# Designing a nanobody against an archaeal flavodoxin-like protein

An arginine at the end of a helix marked this binding site, offering a positive charge and a long hydrocarbon stem beside a patch of leucines and isoleucines. The target was a flavodoxin-like domain-containing protein from a Candidatus Aenigmatarchaeota archaeon, and the binder was a 123-residue nanobody.

Target sequence: MKIIMAFSSGDNSAEAIIDLLLSRSKKKFYNVKLSDVSKVKSFDIFELASLKVPDVVTEKLENRVSEMIRKGKKHLIISGQLSIITKYGYVPLINIEGCKNLNPWMIIFFDIIGSDSRGDQQSMDRQYALLLSTITESFLKTIKVDIKNINKSIKELSNIIKEMV

Starting nanobody: QVQLVETGGGLVQAGGSLRLSCVASGGTLRIFNMGWFRQAPGKERDFVAGIIIEVDYTYYQDSVKGRFTISRDNAKNTVYLQMNSLKPEDTAVYYCKADYDLEDDDYDSEEVWGRGTLVTVSS

Structure prediction before any mutation:
Amino acid sequence: MKIIMAFSSGDNSAEAIIDLLLSRSKKKFYNVKLSDVSKVKSFDIFELASLKVPDVVTEKLENRVSEMIRKGKKHLIISGQLSIITKYGYVPLINIEGCKNLNPWMIIFFDIIGSDSRGDQQSMDRQYALLLSTITESFLKTIKVDIKNINKSIKELSNIIKEMV
Amino acid sequence: QVQLVETGGGLVQAGGSLRLSCVASGGTLRIFNMGWFRQAPGKERDFVAGIIIEVDYTYYQDSVKGRFTISRDNAKNTVYLQMNSLKPEDTAVYYCKADYDLEDDDYDSEEVWGRGTLVTVSS
Repeated sequence: MKIIMAFSSGDNSAEAIIDLLLSRSKKKFYNVKLSDVSKVKSFDIFELASLKVPDVVTEKLENRVSEMIRKGKKHLIISGQLSIITKYGYVPLINIEGCKNLNPWMIIFFDIIGSDSRGDQQSMDRQYALLLSTITESFLKTIKVDIKNINKSIKELSNIIKEMV
Repeated sequence: QVQLVETGGGLVQAGGSLRLSCVASGGTLRIFNMGWFRQAPGKERDFVAGIIIEVDYTYYQDSVKGRFTISRDNAKNTVYLQMNSLKPEDTAVYYCKADYDLEDDDYDSEEVWGRGTLVTVSS
């Protein structure tokens, strides 16, 4: 089974892009969203600001993925923003150990043109995505997303997911 | 064939508000994305705001974030642009765009544009 991890900076645009892709697909793929995982009842905003945020989110993500696999769900795409900015700085939402355990085939980074996400957070997210891909021996694909013409990004992405099957 | 009709343009003073409407019609084609663009005199058509219909995801050009809001009404096949805190530099012809699926083909799509509605913001 091949797992894709798809990340964006500063917002949930990756989740929306994957949702749009899957809504137009005849194949059964599952979008496992980080925003759903990070909003679990036992998780609050103060934990998002702490040094334990990556470990907590990662554990919940691994549990969600394991449950979906046990239920026979196949073709999983994990999507979400890669990090948050706190008053203490950059905090990733996924730690290295969890990413290795999930064993992605490909990591996709959405490079959004003409948006606020082009700042320092996007630069750090790009570097962290490269680190994750290197450590997990995953392919790394950068997809430039032009918000003026999202259709082109969807067509490019569709070609990638056809290779999962 | 999908057709788009924009309404709601007009003259307004700086700091004022306008609401644009874009009504889509034309058979059974599935519209999955709609957006607003604008063209000021002597300039190229520029993106303003968009919405992915199926997931209600909205996205904006930086210069209008916090001032403009895109929304939709599924029952009426209509997309709105609420424009607040208008500035003279918002003066332009505003165009609606829709992206729709060519039935049954994987990810093939076409785009269509409306005729535009003029927004003039006086100082």

Nothing was measured at the bench; all structures and binding outcomes were computed. Residues were numbered sequentially along each chain, and CDR1 to CDR3 denoted the nanobody's binding loops. Each design was made from, and compared with, the best so far, called the baseline.

(1) In the Ser109 to Glu variant, the binder's predicted hold on the target was far weaker. This CDR3 serine had hydrogen-bonded to target Asn151, and the variant could not be placed reliably. A longer, charged side chain may have been a poor match for that small polar contact.

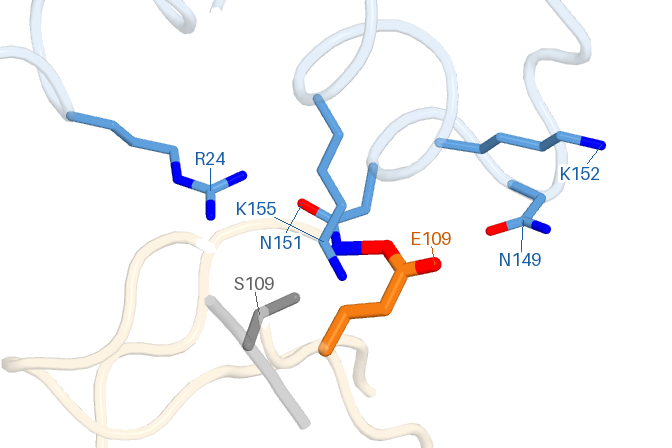
Binder Ser109 to Glu near target Asn151 and Lys155, with the old side chain gray, the new one orange and target residues blue. These views use one predicted model apiece and draw its polar contacts as dashes; a bond that most other predictions lack is treated as absent in the text.

(2) Checked in silico, Tyr107 to Ser looked like a downgrade. The CDR3 tyrosine had rested against target Leu21, Arg24, Ser25, Ile154 and Ser158, with hydrogen bonds to Leu21 and Arg24. No dependable complex emerged with serine, which was probably too small to cover that surface.

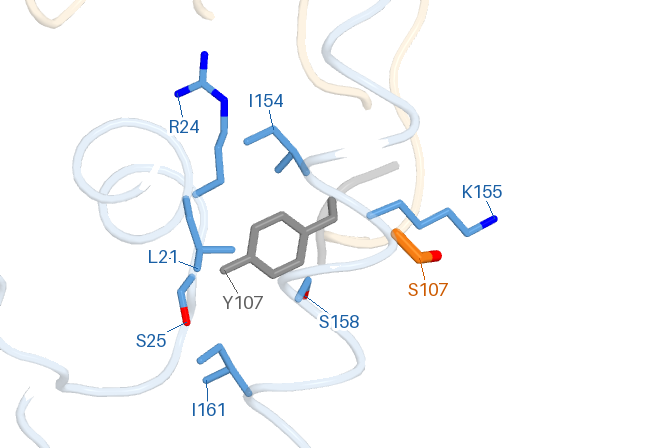
Binder Tyr107 to Ser, with target Leu21, Arg24, Ile154 and Ser158.

(3) With Tyr57 to Leu, modelled binding dropped. The CDR2 ring had lain against target Ser13 and Ala16, whereas the variant's placement was uncertain. Such small residues leave a shallow surface, which may have suited a flat ring better than a branched chain.

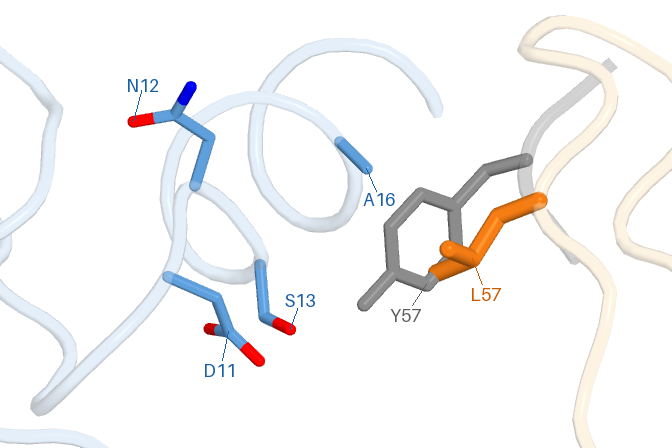
Binder Tyr57 to Leu beside target Ser13 and Ala16.

(4) The prediction for Val55 to Lys was essentially unaltered binding, and the baseline kept valine. This CDR2 position exchanged contact with target Asp19 for proximity to the like-charged target Lys33. Elsewhere, binder Asp105 and Asp108 gained backbone hydrogen bonds, and binder Arg30 no longer sat near target Arg24, so gains and losses may have cancelled.

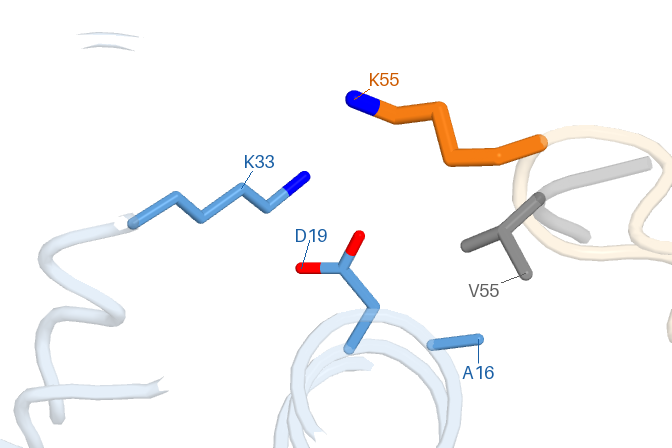
Binder Val55 to Lys, with target Ala16, Asp19 and Lys33.

(5) The Asp108 to Val substitution hurt predicted binding. The CDR3 aspartate had formed a salt bridge, a pairing of opposite charges, with target Lys155. Valine could not supply that charge, a likely reason for the loss, although the variant gave no trustworthy structure.

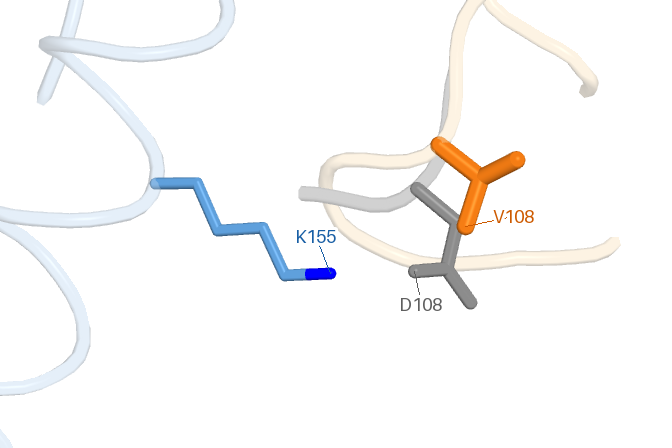
Binder Asp108 to Val beside target Lys155.

(6) In the Tyr57 to Met variant, the computed hold was weaker, and the binder's position was unresolved. Flexible methionine, like leucine, failed to replace the ring against target Ser13 and Ala16, suggesting that hydrophobicity alone was insufficient.

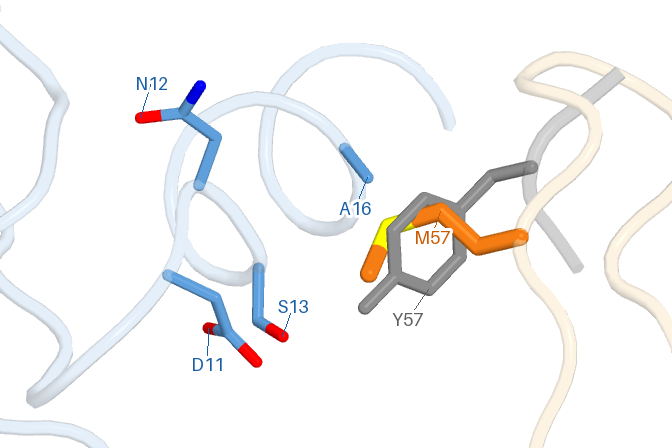
Binder Tyr57 to Met beside target Ser13 and Ala16.

(7) In silico, Phe32 to Trp looked like an upgrade, and it entered the baseline. The larger CDR1 ring kept contact with target Leu20, Arg24 and Asn151 while also reaching Ile150 and Ile154, plausibly burying more hydrophobic surface. Binder Glu54 traded its hydrogen bond to target Ser23 for a salt bridge with Arg24, while binder Tyr107 lost its hydrogen bonds.

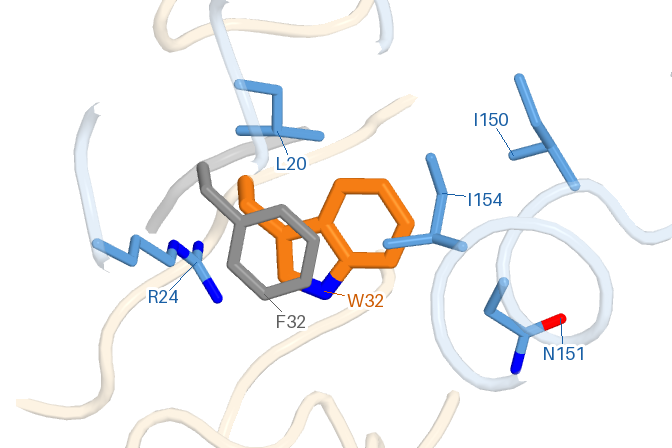
Binder Phe32 to Trp among target Leu20, Arg24, Ile150, Asn151 and Ile154.

(8) With Arg30 to Gln, binding fell in the model. The CDR1 arginine had leaned against target Arg24 despite their shared charge, and glutamine made no lasting contact. Removing an apparent repulsion was therefore no guarantee of improvement, and the contacts did not settle why.

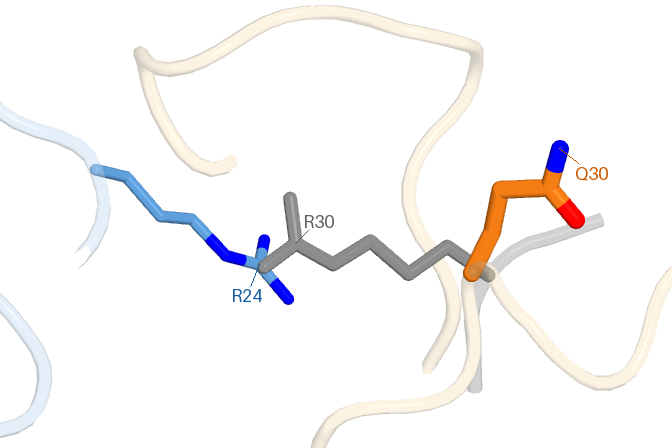
Binder Arg30 to Gln near target Arg24.

(9) For Asp106 to Asn, the model returned improved binding, and the substitution was carried forward. A backbone hydrogen bond from this CDR3 position to target Lys155 gave way to a glancing contact with target Lys162. These contacts did not explain the gain.

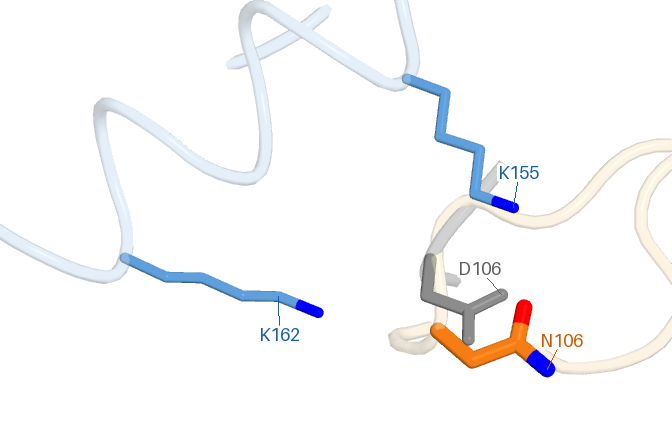
Binder Asp106 to Asn, with target Lys155 and Lys162.

(10) Together, Asn33 to Ile, Tyr59 to Phe, Asp104 to Glu and Asp105 to Tyr hurt predicted binding badly. Binder Tyr59, in CDR2, had sat against target Ile147 and Ile150. Binder Asn33 had only grazed target Ile150, and the CDR3 aspartates had brushed the basic patch around target Arg24. With no reliable complex, no single substitution could be blamed.

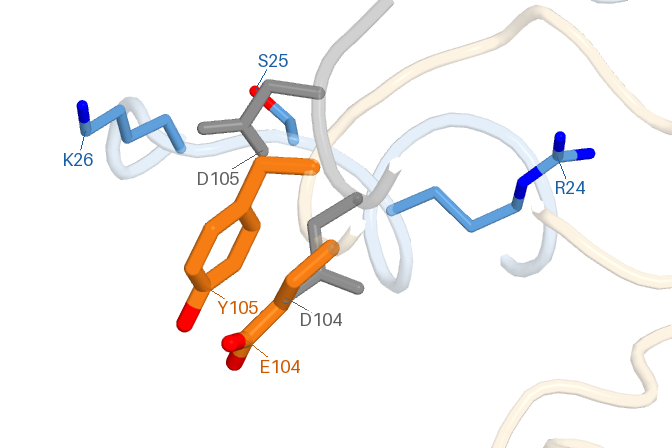
Binder Asp104 to Glu and Asp105 to Tyr near target Arg24, Ser25 and Lys26.

(11) In the Tyr107 to Arg variant, the expected hold was far weaker. Tyrosine had covered target Leu21, Arg24 and Ser158, and its replacement yielded no convincing arrangement. Arginine, like serine, lacked the ring, and it may also have been repelled by target Arg24.

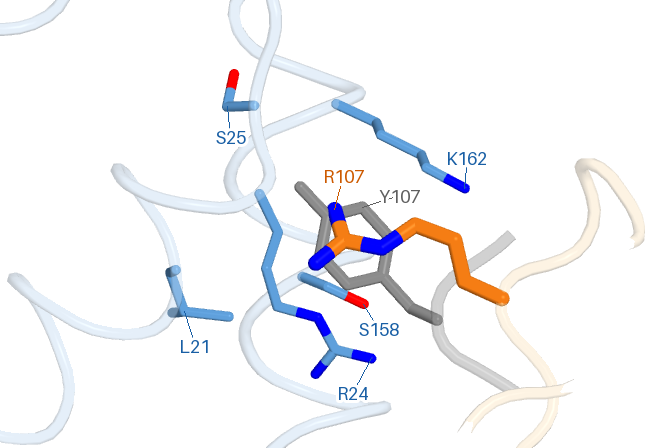
Binder Tyr107 to Arg, laid onto the earlier design's pose, with target Leu21, Arg24 and Ser158.

(12) Computed together, Arg30 to Ser, Ile52 to Trp, Glu54 to Arg and Asn106 to Glu looked like a large upgrade, and all four joined the baseline. In CDR2, Ile52 had contacted only target Leu20, whereas Trp52 spread across target Ala16, Ile17, Leu20, Ile147 and Ile150, a hydrophobic surface suited to a broad ring. Binder Glu106 replaced asparagine's marginal contact with hydrogen bonds to target Ser25 and the Lys26 backbone. Binder position 54 moved from target Leu20 to Ser23, and binder Ser30 stayed clear of the target, removing a like charge near Arg24. The whole binder shifted, and its Tyr107 regained a hydrogen bond to target Leu21, while its Asp46 lost a salt bridge to target Lys148. No substitution could be credited alone.

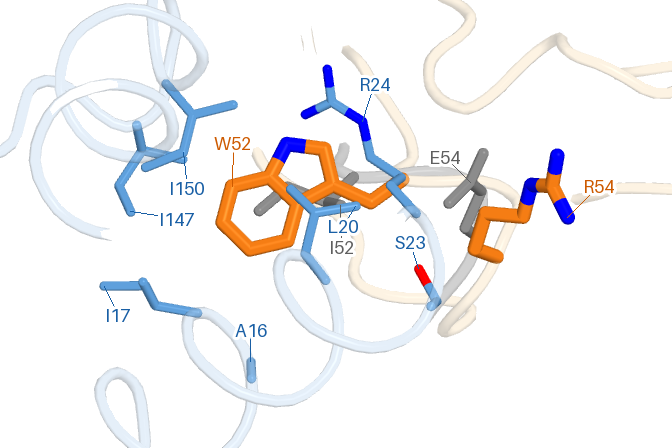
Binder Ile52 to Trp and Glu54 to Arg, with target Ala16, Ile17, Leu20, Ser23, Ile147 and Ile150.

(13) When Tyr57 to Leu was tried on this baseline, modelled binding dropped sharply. Tyrosine had rested on target Ala16, which leucine scarcely reached. This agreed with the earlier replacements in suggesting that the ring's reach and shape mattered.

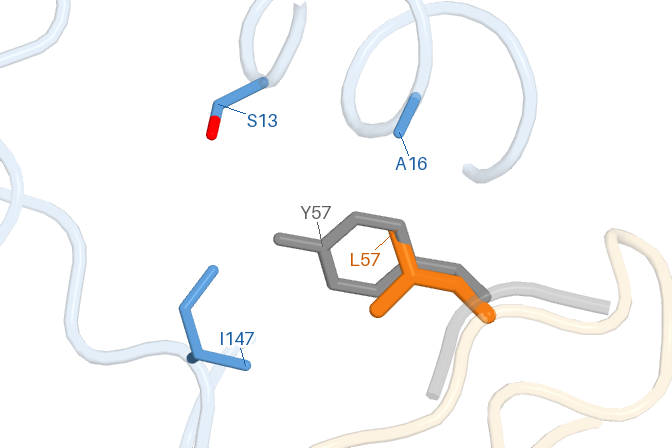
Binder Tyr57 to Leu, with target Ser13, Ala16 and Ile147.

(14) The prediction for Trp32 to Thr, Arg54 to Thr, Val55 to Leu and Glu106 to Gln was severely impaired binding, without a settled complex. Binder Trp32 had covered target Leu20, Arg24, Ile150 and Asn151, while the other three had met target Ser23, Asp19 and Ser25, respectively. Losing the large ring was a plausible cause, but it was not tested alone.

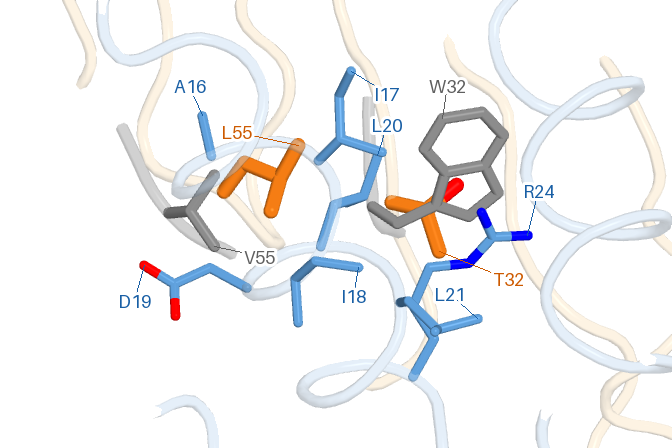
Binder Val55 to Leu and Trp32 to Thr, laid onto the earlier design's pose, with target Asp19, Leu20 and Arg24.

(15) The Tyr107 to Ser substitution hurt computed binding on this baseline too. Tyrosine had contacted target Leu21, Arg24, Ile154 and Ser158 and hydrogen-bonded to Leu21 and Asn151. Serine held no steady contact, supporting the idea that the ring bridged the site's helices.

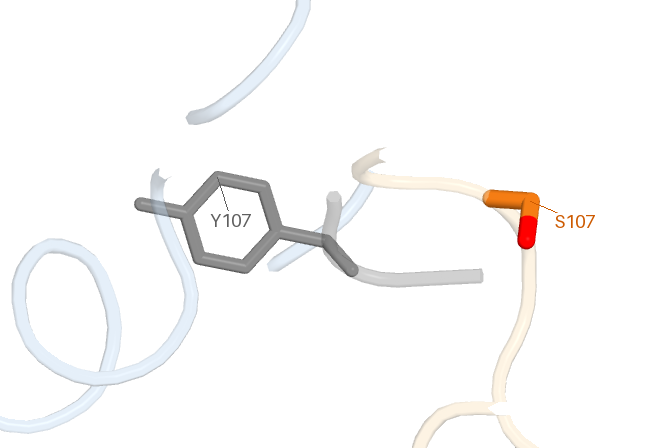
Binder Tyr107 to Ser, with the old binder laid onto the new pose and no target residue close enough to draw.

(16) With Leu29 to Ser, Ser30 to Gly, Arg54 to Glu and Asp104 to Asn, the predicted hold was about unchanged, and the baseline stood. Binder positions 29, 30 and 104 had no persistent contact before or after, and position 54 merely loosened its touch on target Ser23. Its charge seemed to matter little, though new contacts from binder Val55 to target Ala16 and Leu20 could have masked a cost.

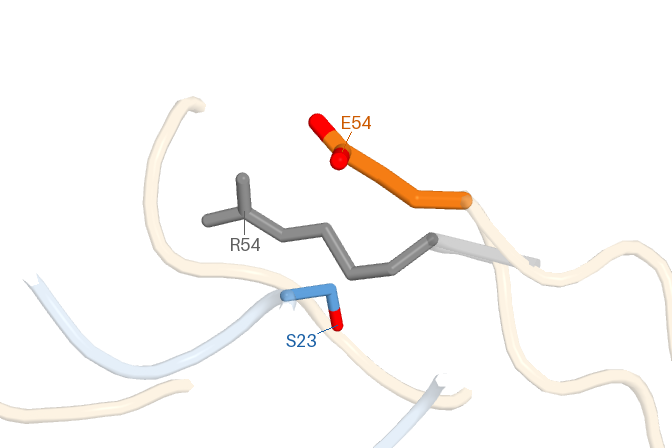
Binder Arg54 to Glu beside target Ser23.

(17) Checked computationally, Asp101 to Ser looked like a downgrade. The CDR3 aspartate had formed a salt bridge with target Arg24, while serine found no stable partner. Binder Tyr107 also lost contact with target Leu21. Despite some new contacts elsewhere, the result suggested that the charge pair helped seat the loop.

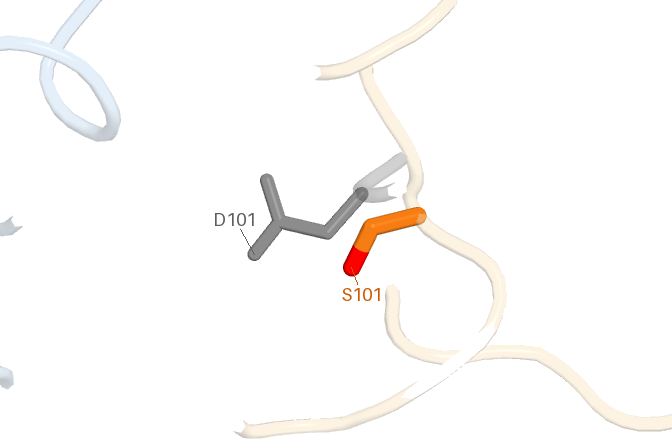
Binder Asp101 to Ser, with the old binder laid onto the new pose and no target residue near enough to draw.

Design 12 was the best overall, with a confidently modelled interface and far better predicted binding than the start. It carried Arg30 to Ser, Phe32 to Trp, Ile52 to Trp, Glu54 to Arg and, by way of asparagine, Asp106 to Glu.

Final nanobody: QVQLVETGGGLVQAGGSLRLSCVASGGTLSIWNMGWFRQAPGKERDFVAGIWIRVDYTYYQDSVKGRFTISRDNAKNTVYLQMNSLKPEDTAVYYCKADYDLEDDEYDSEEVWGRGTLVTVSS

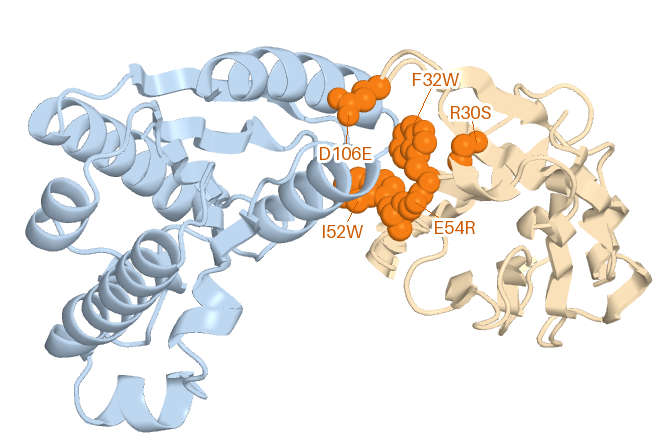
The final complex, with the target pale blue, the binder pale orange and side chains that differ from the start as orange spheres.

The predictions favored a binder that laid aromatic rings across the target's helices: Trp32 over target Leu20 and Ile150, Tyr57 against target Ala16, and Tyr107 between target Leu21 and Ile154. Around these, they favored binder Asp101 opposite target Arg24 and, as tested in the starting design, an acidic Asp108 and a small polar Ser109. Binder Trp52 and Glu106 added hydrophobic coverage and hydrogen bonds, although they were introduced only within a group. Binder positions 29, 54 and 104 appeared more tolerant, also on grouped evidence. The substitutions to avoid, by these predictions, were those that removed the binder's rings at 57 or 107, neutralized its acids at 101 or 108, or put glutamate at 109.